# Mutating a minibinder against an Actinomycetes peptidoglycan-binding domain-containing protein

The binder covers a patch of strands and loops, rich in aromatic residues and prolines and dotted with charges, on a peptidoglycan-binding domain-containing protein from Actinomycetes. It is a 78-residue minibinder that meets this surface with three strands, a helix and a loop.

The target sequence, which may be one domain of the protein: MTALQRAILRCYSSTPAASRIRSSGGADGIYGDGTVWAVRWLQANRLGVSADGVYGPDTRAAMRWPDYWRDPSDGSIDFIDCYNPPF

The starting binder: MSLVELMKRLARDENGDREAKKSMLRSFERSLSADSEELPYVRAVLEALEFPPGEIISIRHKGYRFPVMSDGRIAVSQ

A model of the two together, with the target as the first chain:
């Protein structure tokens, strides 16, 4: 759950969804009313899926996620961009 | 077979479970010589499959981006 909240904060930072997560205590790992609201907002306004506030496979597939480069030489992980992979 | 070809096959396997894909990657790893340039990359893919859910770990190799999620979903893009 924290990863969903972090993704909203990182990849949808300028939206009301991210604002609601911030005002609800940030990426606290709790799927509370603030997270339900944020997910519903994204579903309706960015994702084009059913806006039910429920994080499911369709929502996961439509979202952009923080994409990290893993450097094989030293094992470091570096944020690259926000990305919607063709899963 | 190359790692690129293996990753493309794993990406097409929409129903393959995470453990089956890990087994194929470990088998590929074992087939490589100790100085293979692909060895660090196949290991990075295996590690990505152990990461916490909900994050994408991309391995970039030979001009491809291979997004990997720990639930076993793998994709290919350029």
């Amino acid at each position: 759950m924290t990863a969903l909240q972090r993704a909203i904060l990182r990849c949808y930072s300028s939206t009301p969804a991210a604002s609601r997560i911030r005002s609800s205590g940030g990426a606290d790992g709790i799927y509370g009313d603030g997270t339900v609201w944020a997910v519903r907002w994204l579903q309706a306004n960015r994702l084009g899926v059913s806006a039910d506030g429920v994080y499911g496979p369709d929502t996961r597939a439509a979202m952009r996620w923080p994409d990290y480069w893993r450097d094989p030489s030293d094992g470091s992980i570096d944020f690259i961009d926000c990305y919607n992979p063709p899963f | 077979m190359s790692l690129v070809e293996l990753m493309k096959r794993l990406a097409r396997d929409e129903n393959g479970d995470r453990e089956a894909k890990k087994s194929m990657l470990r088998s590929f790893e074992r087939s490589l010589s100790a100085d293979s340039e692909e060895l660090p990359y196949v290991r990075a893919v295996l590690e990505a499959l152990e990461f916490p859910p909900g994050e994408i770990i991309s391995i970039r190799h030979k001009g491809y981006r291979f997004p990997v999620m720990s639930d076993g979903r793998i994709a290919v893009s350029q």

Every structure here, and every gain, loss or lack of change, is a computational estimate rather than a measurement. Each variant is made from and compared with the working design, the best binder so far. Mutations always refer to the binder.

1. Y41D, G54A and A75K are made together. Binder Tyr41 rests on target Pro72, binder Gly54 grazes target Ala3 and Trp65, and binder Ala75 lies against target Pro86 and Phe87. The variant is predicted to weaken binding, so the starting sequence stays. It cannot be placed reliably on the target, leaving its contacts unknown. Putting charges against nonpolar rings is a plausible cost, though no single mutation can be blamed.

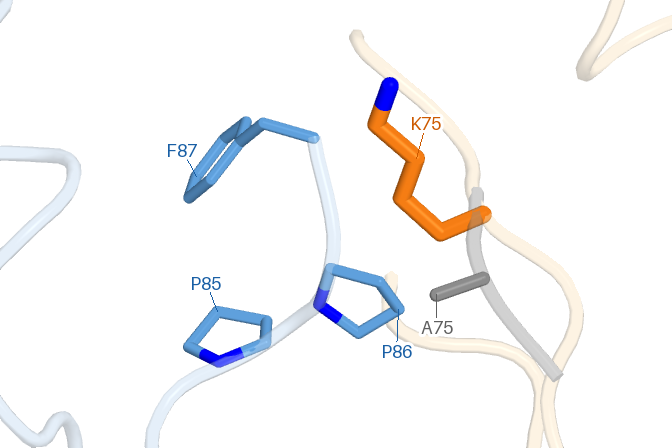
A75K beside target Pro85, Pro86 and Phe87, with the old side chain gray, the new one orange and target residues blue. Here and below, any dashes link polar atoms that lie close in one sampled model; the description keeps to bonds found in a majority of the models.

2. P67L replaces a proline in the binder's second strand that touches target Tyr83 and Pro85. It is predicted to stabilize the complex greatly and enters the working design. The leucine lies against target Tyr83 and Phe87. Among other shifts, binder Ile56 gains target Tyr83, while binder Arg65 loses that ring and a salt bridge to target Asp81. Leucine probably fits the aromatic patch better, and its backbone suits a strand better than proline's.

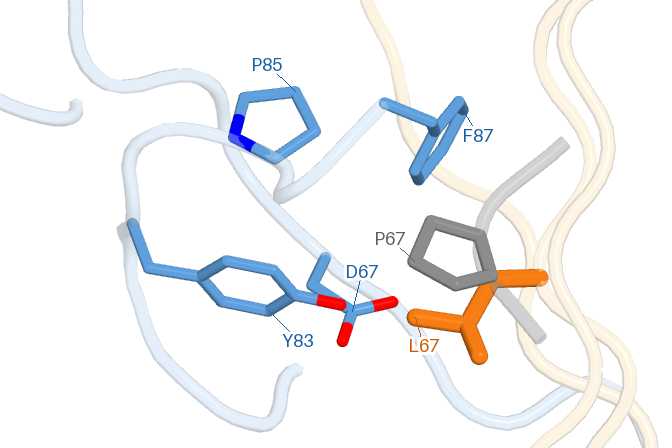
P67L with target Asp67, Tyr83, Pro85 and Phe87.

3. R65K alters a second-strand arginine that forms a salt bridge with target Asp67 and leans on target Trp69. The variant is expected to be a weaker binder and is dropped. Lysine keeps the salt bridge but loses the tryptophan. Charge alone seems insufficient here, perhaps because arginine's flat guanidinium group can also lie against a ring.

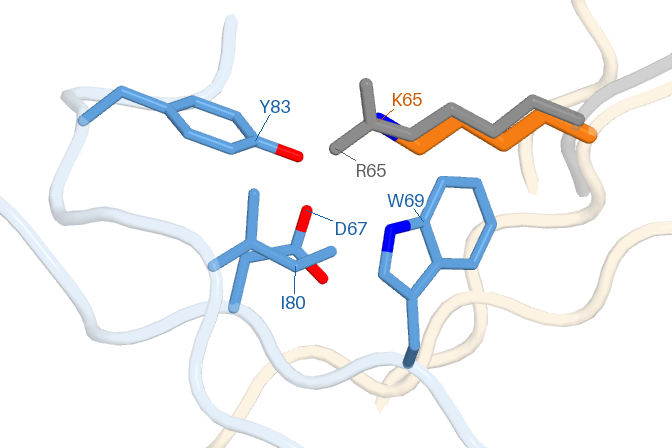
R65K with target Asp67, Trp69, Ile80 and Tyr83.

4. Y41I, G54E and S58F come next. The tyrosine touches target Pro72, and the glycine skims target Ala3, Trp65 and Pro66. Binder Ser58, in the first strand, hydrogen-bonds to target Asp67, touches Trp69 and pairs its backbone with Tyr68 and Arg70. The set is predicted to impair binding severely and is discarded. No dependable bound structure emerges. Phenylalanine lacks serine's hydroxyl and may crowd the paired strands, but the other mutations could also contribute.

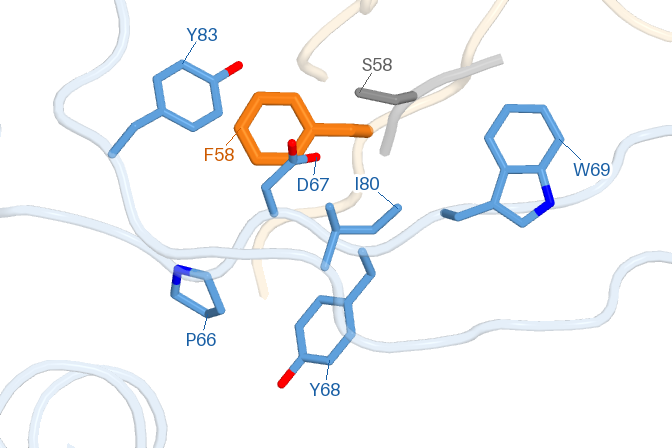
S58F with target Pro66, Asp67, Tyr68, Trp69, Ile80 and Tyr83.

5. E55M changes a loop glutamate, just before the binder's first strand, that sits against target Tyr68. It is predicted to strengthen binding substantially and is carried forward. Methionine meets the same ring, and binder Phe51, Ile57 and Arg73 pick up contacts with target Ile77, Tyr68 and Arg60, respectively. A flexible nonpolar side chain likely covers the tyrosine without the cost of stripping water from a carboxylate.

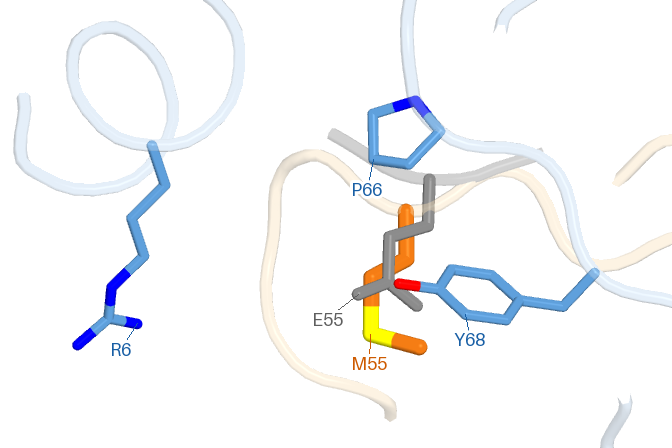
E55M with target Arg6, Pro66 and Tyr68.

6. R73F replaces a third-strand arginine that touches target Phe87 and, despite their shared charge, target Arg60. The mutation is predicted to destabilize the complex and is not kept. Phenylalanine contacts target Pro85, Pro86 and Phe87, and binder Asp71 gains a salt bridge to target Arg60, but binder Ala75 loses target Phe87. The ring may displace its neighbor, although these mostly favorable-looking contacts do not readily explain the result.

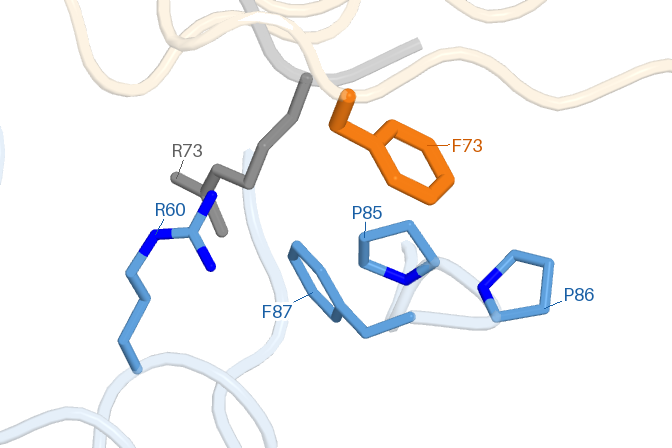
R73F with target Arg60, Pro85, Pro86 and Phe87.

7. E47R, M55I and A75I are combined. Binder Glu47, in the third helix, forms a salt bridge with target Arg70, the methionine covers target Tyr68, and the alanine meets target Pro86 and Phe87. This variant is expected to be a much weaker binder and is set aside. Binder Arg47 now puts positive charge near target Arg70, a likely penalty. Both isoleucines still touch the target, but their branching may disturb the fit.

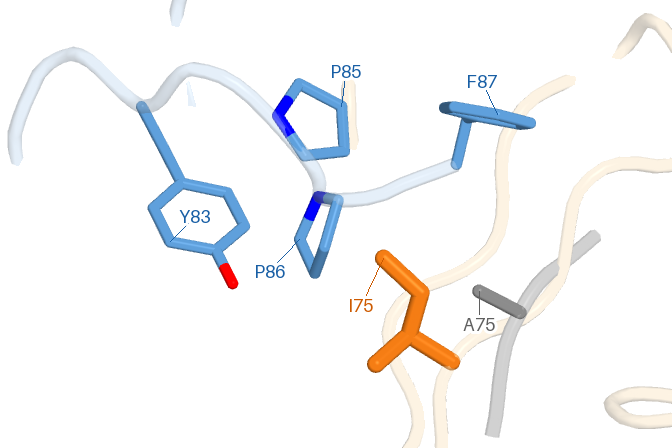
A75I with target Tyr83, Pro85, Pro86 and Phe87.

8. F51L, I59M and R65L alter a loop phenylalanine on target Ile77, a first-strand isoleucine on target Arg70, and the arginine that engages target Asp67 and Trp69. Together they are predicted to weaken binding sharply, and the working design stands. Binder Met59 and Leu65 retain the packing partners, but the salt bridge is gone and binder Leu51 has no lasting contact. Either loss could account for the decline.

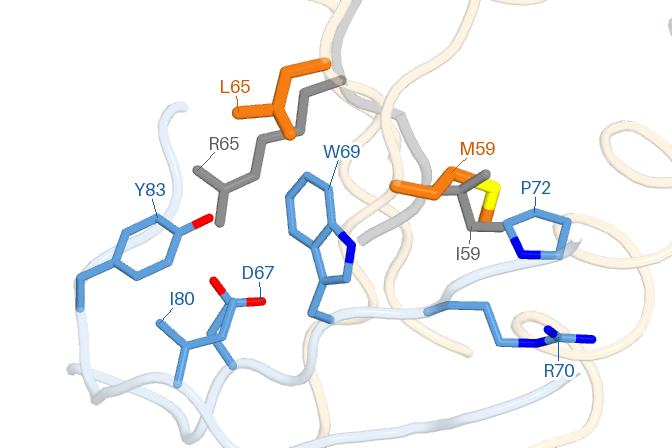
I59M and R65L with target Asp67, Trp69, Arg70, Pro72, Ile80 and Tyr83.

9. F51E alone changes the loop phenylalanine that rests on target Ile77. It is predicted to impair binding and is dropped. The glutamate trades that contact for a salt bridge to target Arg70, while binder Ile59 loses its hold on the same arginine. An added ion pair apparently does not repay the lost nonpolar packing.

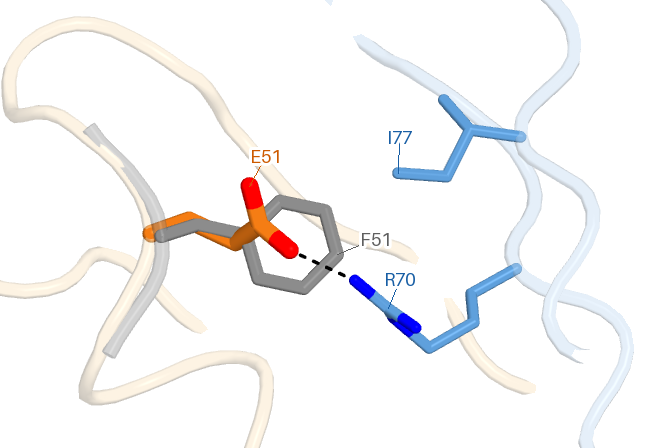
F51E with target Arg70 and Ile77.

10. F51E returns with I56A and V76L. The phenylalanine touches target Ile77, and binder Val76 has no regular partner. Binder Ile56, in the first strand, nestles among target Trp65, Asp67, Tyr83 and Pro85. The combination is predicted to destabilize the complex greatly and is rejected. Binder Ala56 preserves backbone hydrogen bonds to target Pro66 and Tyr68 but packs only against Asp67, and neither other new residue holds a contact. Emptying the isoleucine's hydrophobic site probably adds to the cost of F51E.

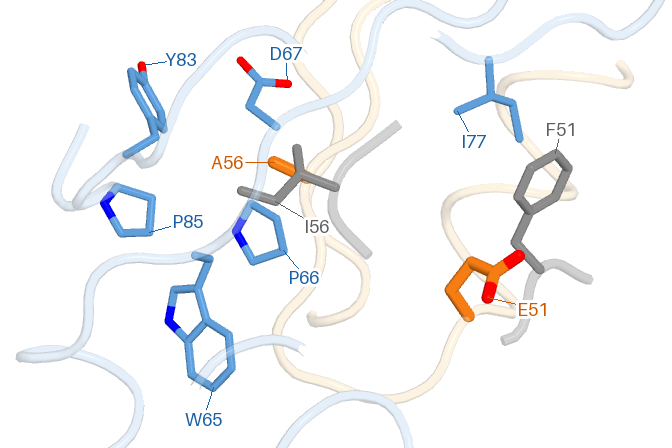
I56A and F51E with target Trp65, Pro66, Asp67, Ile77, Tyr83 and Pro85.

11. R60E reverses the charge of binder Arg60, which lies on target Trp69 from the first strand. The variant is expected to be a weaker binder and is not retained. Glutamate still touches the tryptophan, so the difference may be electrostatic: an electron-rich indole face generally prefers a cation to an anion.

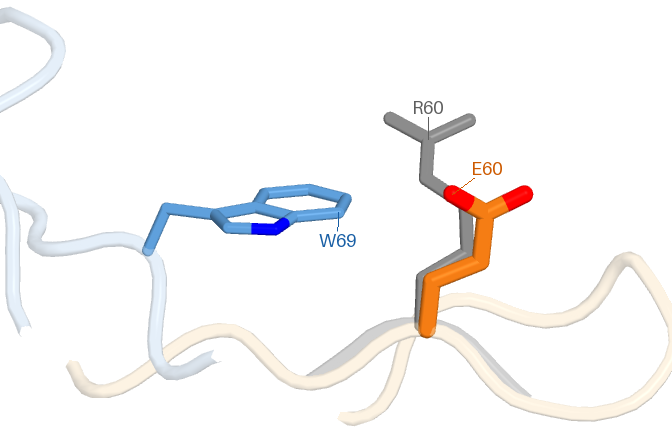
R60E with target Trp69.

12. E47D shortens the helical glutamate paired with target Arg70. Predicted binding is essentially unchanged, and the working design keeps glutamate. Aspartate forms the same salt bridge, and binder Phe51 gains a contact with that arginine. The long, flexible target side chain can presumably reach either acid.

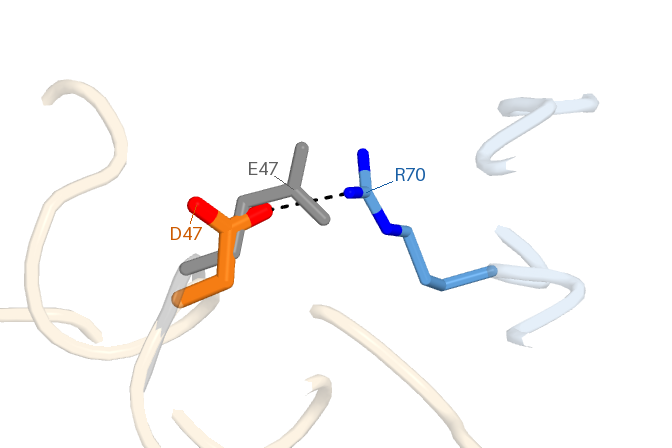
E47D with target Arg70.

13. F51L, R60K and M69F change the phenylalanine on target Ile77, the arginine on target Trp69, and a second-strand methionine on target Trp65 and Phe87. They are predicted to impair binding greatly and are discarded. Lysine stays on target Trp69, binder Phe69 meets target Pro85 and Phe87, and the leucine again makes no persistent contact. Losing the contacts with target Ile77 and Trp65 may matter, but the effects cannot be separated.

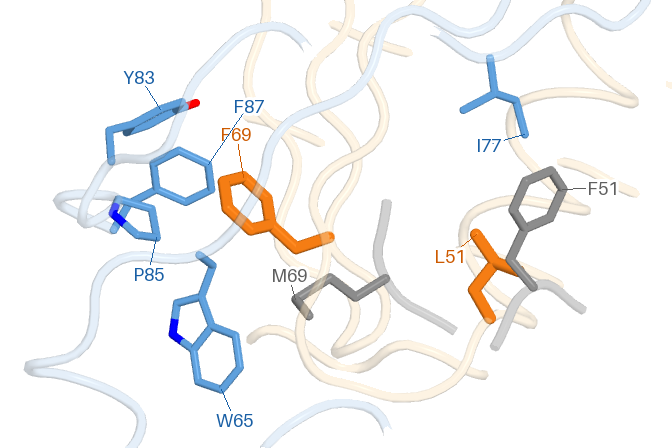
M69F and F51L with target Trp65, Ile77, Tyr83, Pro85 and Phe87.

14. S58T adds a methyl group to the first-strand serine that hydrogen-bonds to target Asp67 and touches Trp69. It is predicted to weaken binding, so serine stays. Threonine keeps the hydrogen bonds, including the backbone pairing, but loses the tryptophan, and binder Arg65 loses its salt bridge to target Asp67. Even this little extra bulk seems to upset the surrounding network.

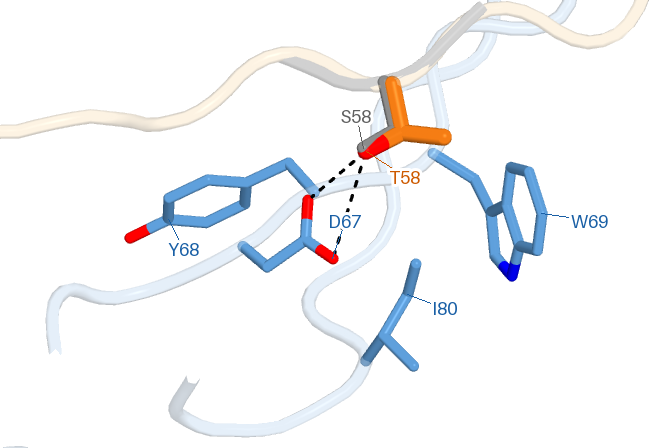
S58T with target Asp67, Tyr68, Trp69 and Ile80.

15. P40V replaces a third-helix proline that only brushes target Pro72. The complex is predicted to be about as stable as before, and the mutation is not adopted. Valine makes fuller contact with that target proline, which suggests that extra packing at this edge is worth little.

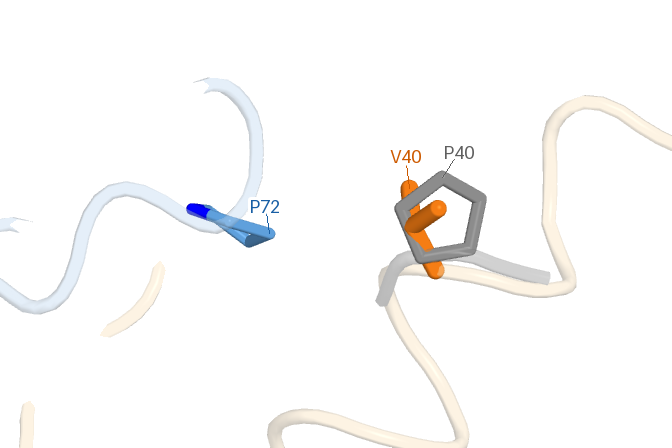
P40V with target Pro72.

16. R9I, P53D and S77I are made together. Binder Arg9 in the first helix and binder Ser77 in the third strand have no consistent target contact, while the loop proline touches target Ala3. The set is predicted to improve binding and becomes the working design. The aspartate still touches target Ala3, binder Ile77 grazes target Tyr83 and Pro86, and binder Leu67 regains target Phe87, a contact lost with E55M. Better coverage of the aromatic patch may help, but no mutation can be credited individually.

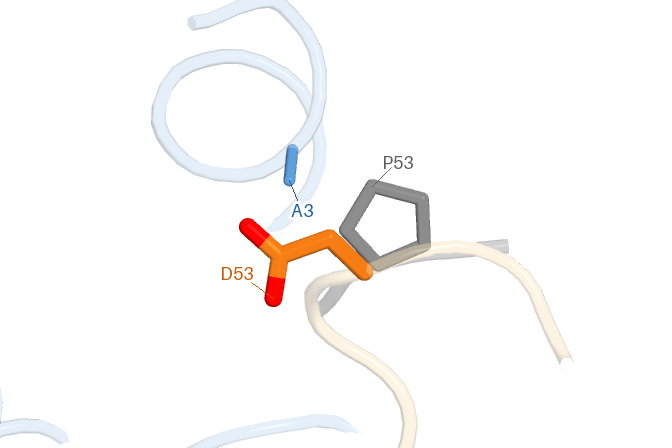
P53D with target Ala3.

17. I57L, I59V and M69N follow. Both first-strand isoleucines lie against target Arg70, binder Ile57 also meets target Tyr68, and the methionine rests on target Phe87. The variant is expected to be a far weaker binder and is dropped. Leucine keeps only the tyrosine, valine and asparagine retain their partners, and binder Ile56 loses target Tyr83. Thinner packing and a polar amide against a phenyl ring are both plausible costs.

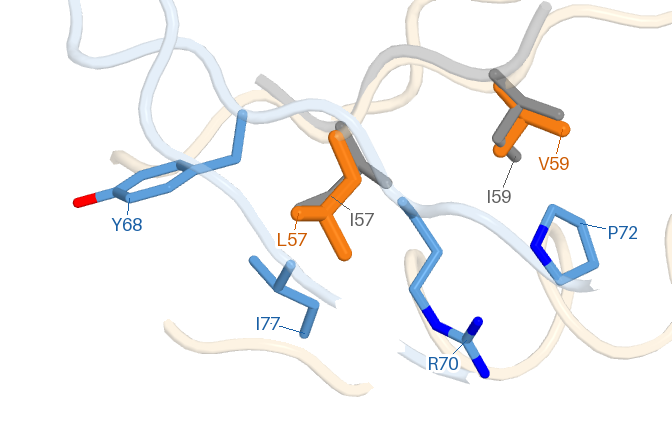
I57L and I59V with target Tyr68, Arg70, Pro72 and Ile77.

18. P40M, E47N and I59V alter the proline skimming target Pro72, and the glutamate and isoleucine that hold target Arg70. Their predicted effect on binding is neutral, so the working design stands. Methionine reaches target Pro72 and Ser73, asparagine hydrogen-bonds to and lies against target Arg70, and valine makes only glancing contacts. Unless gains and losses cancel, the salt bridge is replaceable and I59V is unlikely to explain the previous variant's decline alone.

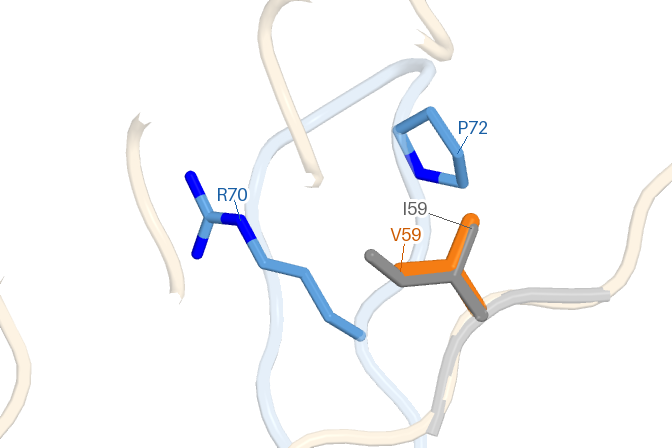
I59V with target Arg70 and Pro72.

The best design overall is variant 16, which carries R9I, P53D, E55M, P67L and S77I. It is expected to be a much stronger binder than the start, and its interface is modelled with confidence.

Its sequence: MSLVELMKILARDENGDREAKKSMLRSFERSLSADSEELPYVRAVLEALEFPDGMIISIRHKGYRFLVMSDGRIAVIQ

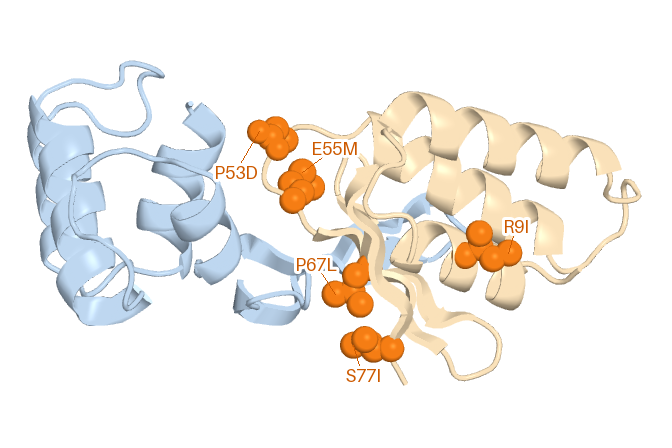
The whole final complex, with the target pale blue, the binder pale orange and side chains that differ from the start as orange spheres.

Against this target, the predictions favor a binder strand that pairs with the backbone of target Pro66, Tyr68 and Arg70. That strand appears to need a bulky hydrophobe at binder position 56 and a small serine at 58 facing target Asp67. The clearest predicted gains come from nonpolar side chains on aromatic rings: binder Met55 on target Tyr68, and binder Leu67 on target Tyr83 and Phe87.

Around this core, the models prefer binder Phe51 on target Ile77, binder Arg60 and Arg65 on target Trp69, with the latter also bridging to target Asp67, and binder Arg73 on target Phe87. Binder position 47 accepts either acid, and perhaps an amide, opposite target Arg70, while position 40 is tolerant.

The predictions argue against added bulk at binder position 58, glutamate at 51 or 60, lysine at 65 and phenylalanine at 73. With less certainty, because the evidence comes from combined mutations, they also disfavor a positive charge at 47, a shortened side chain at 56 and a large one at 75.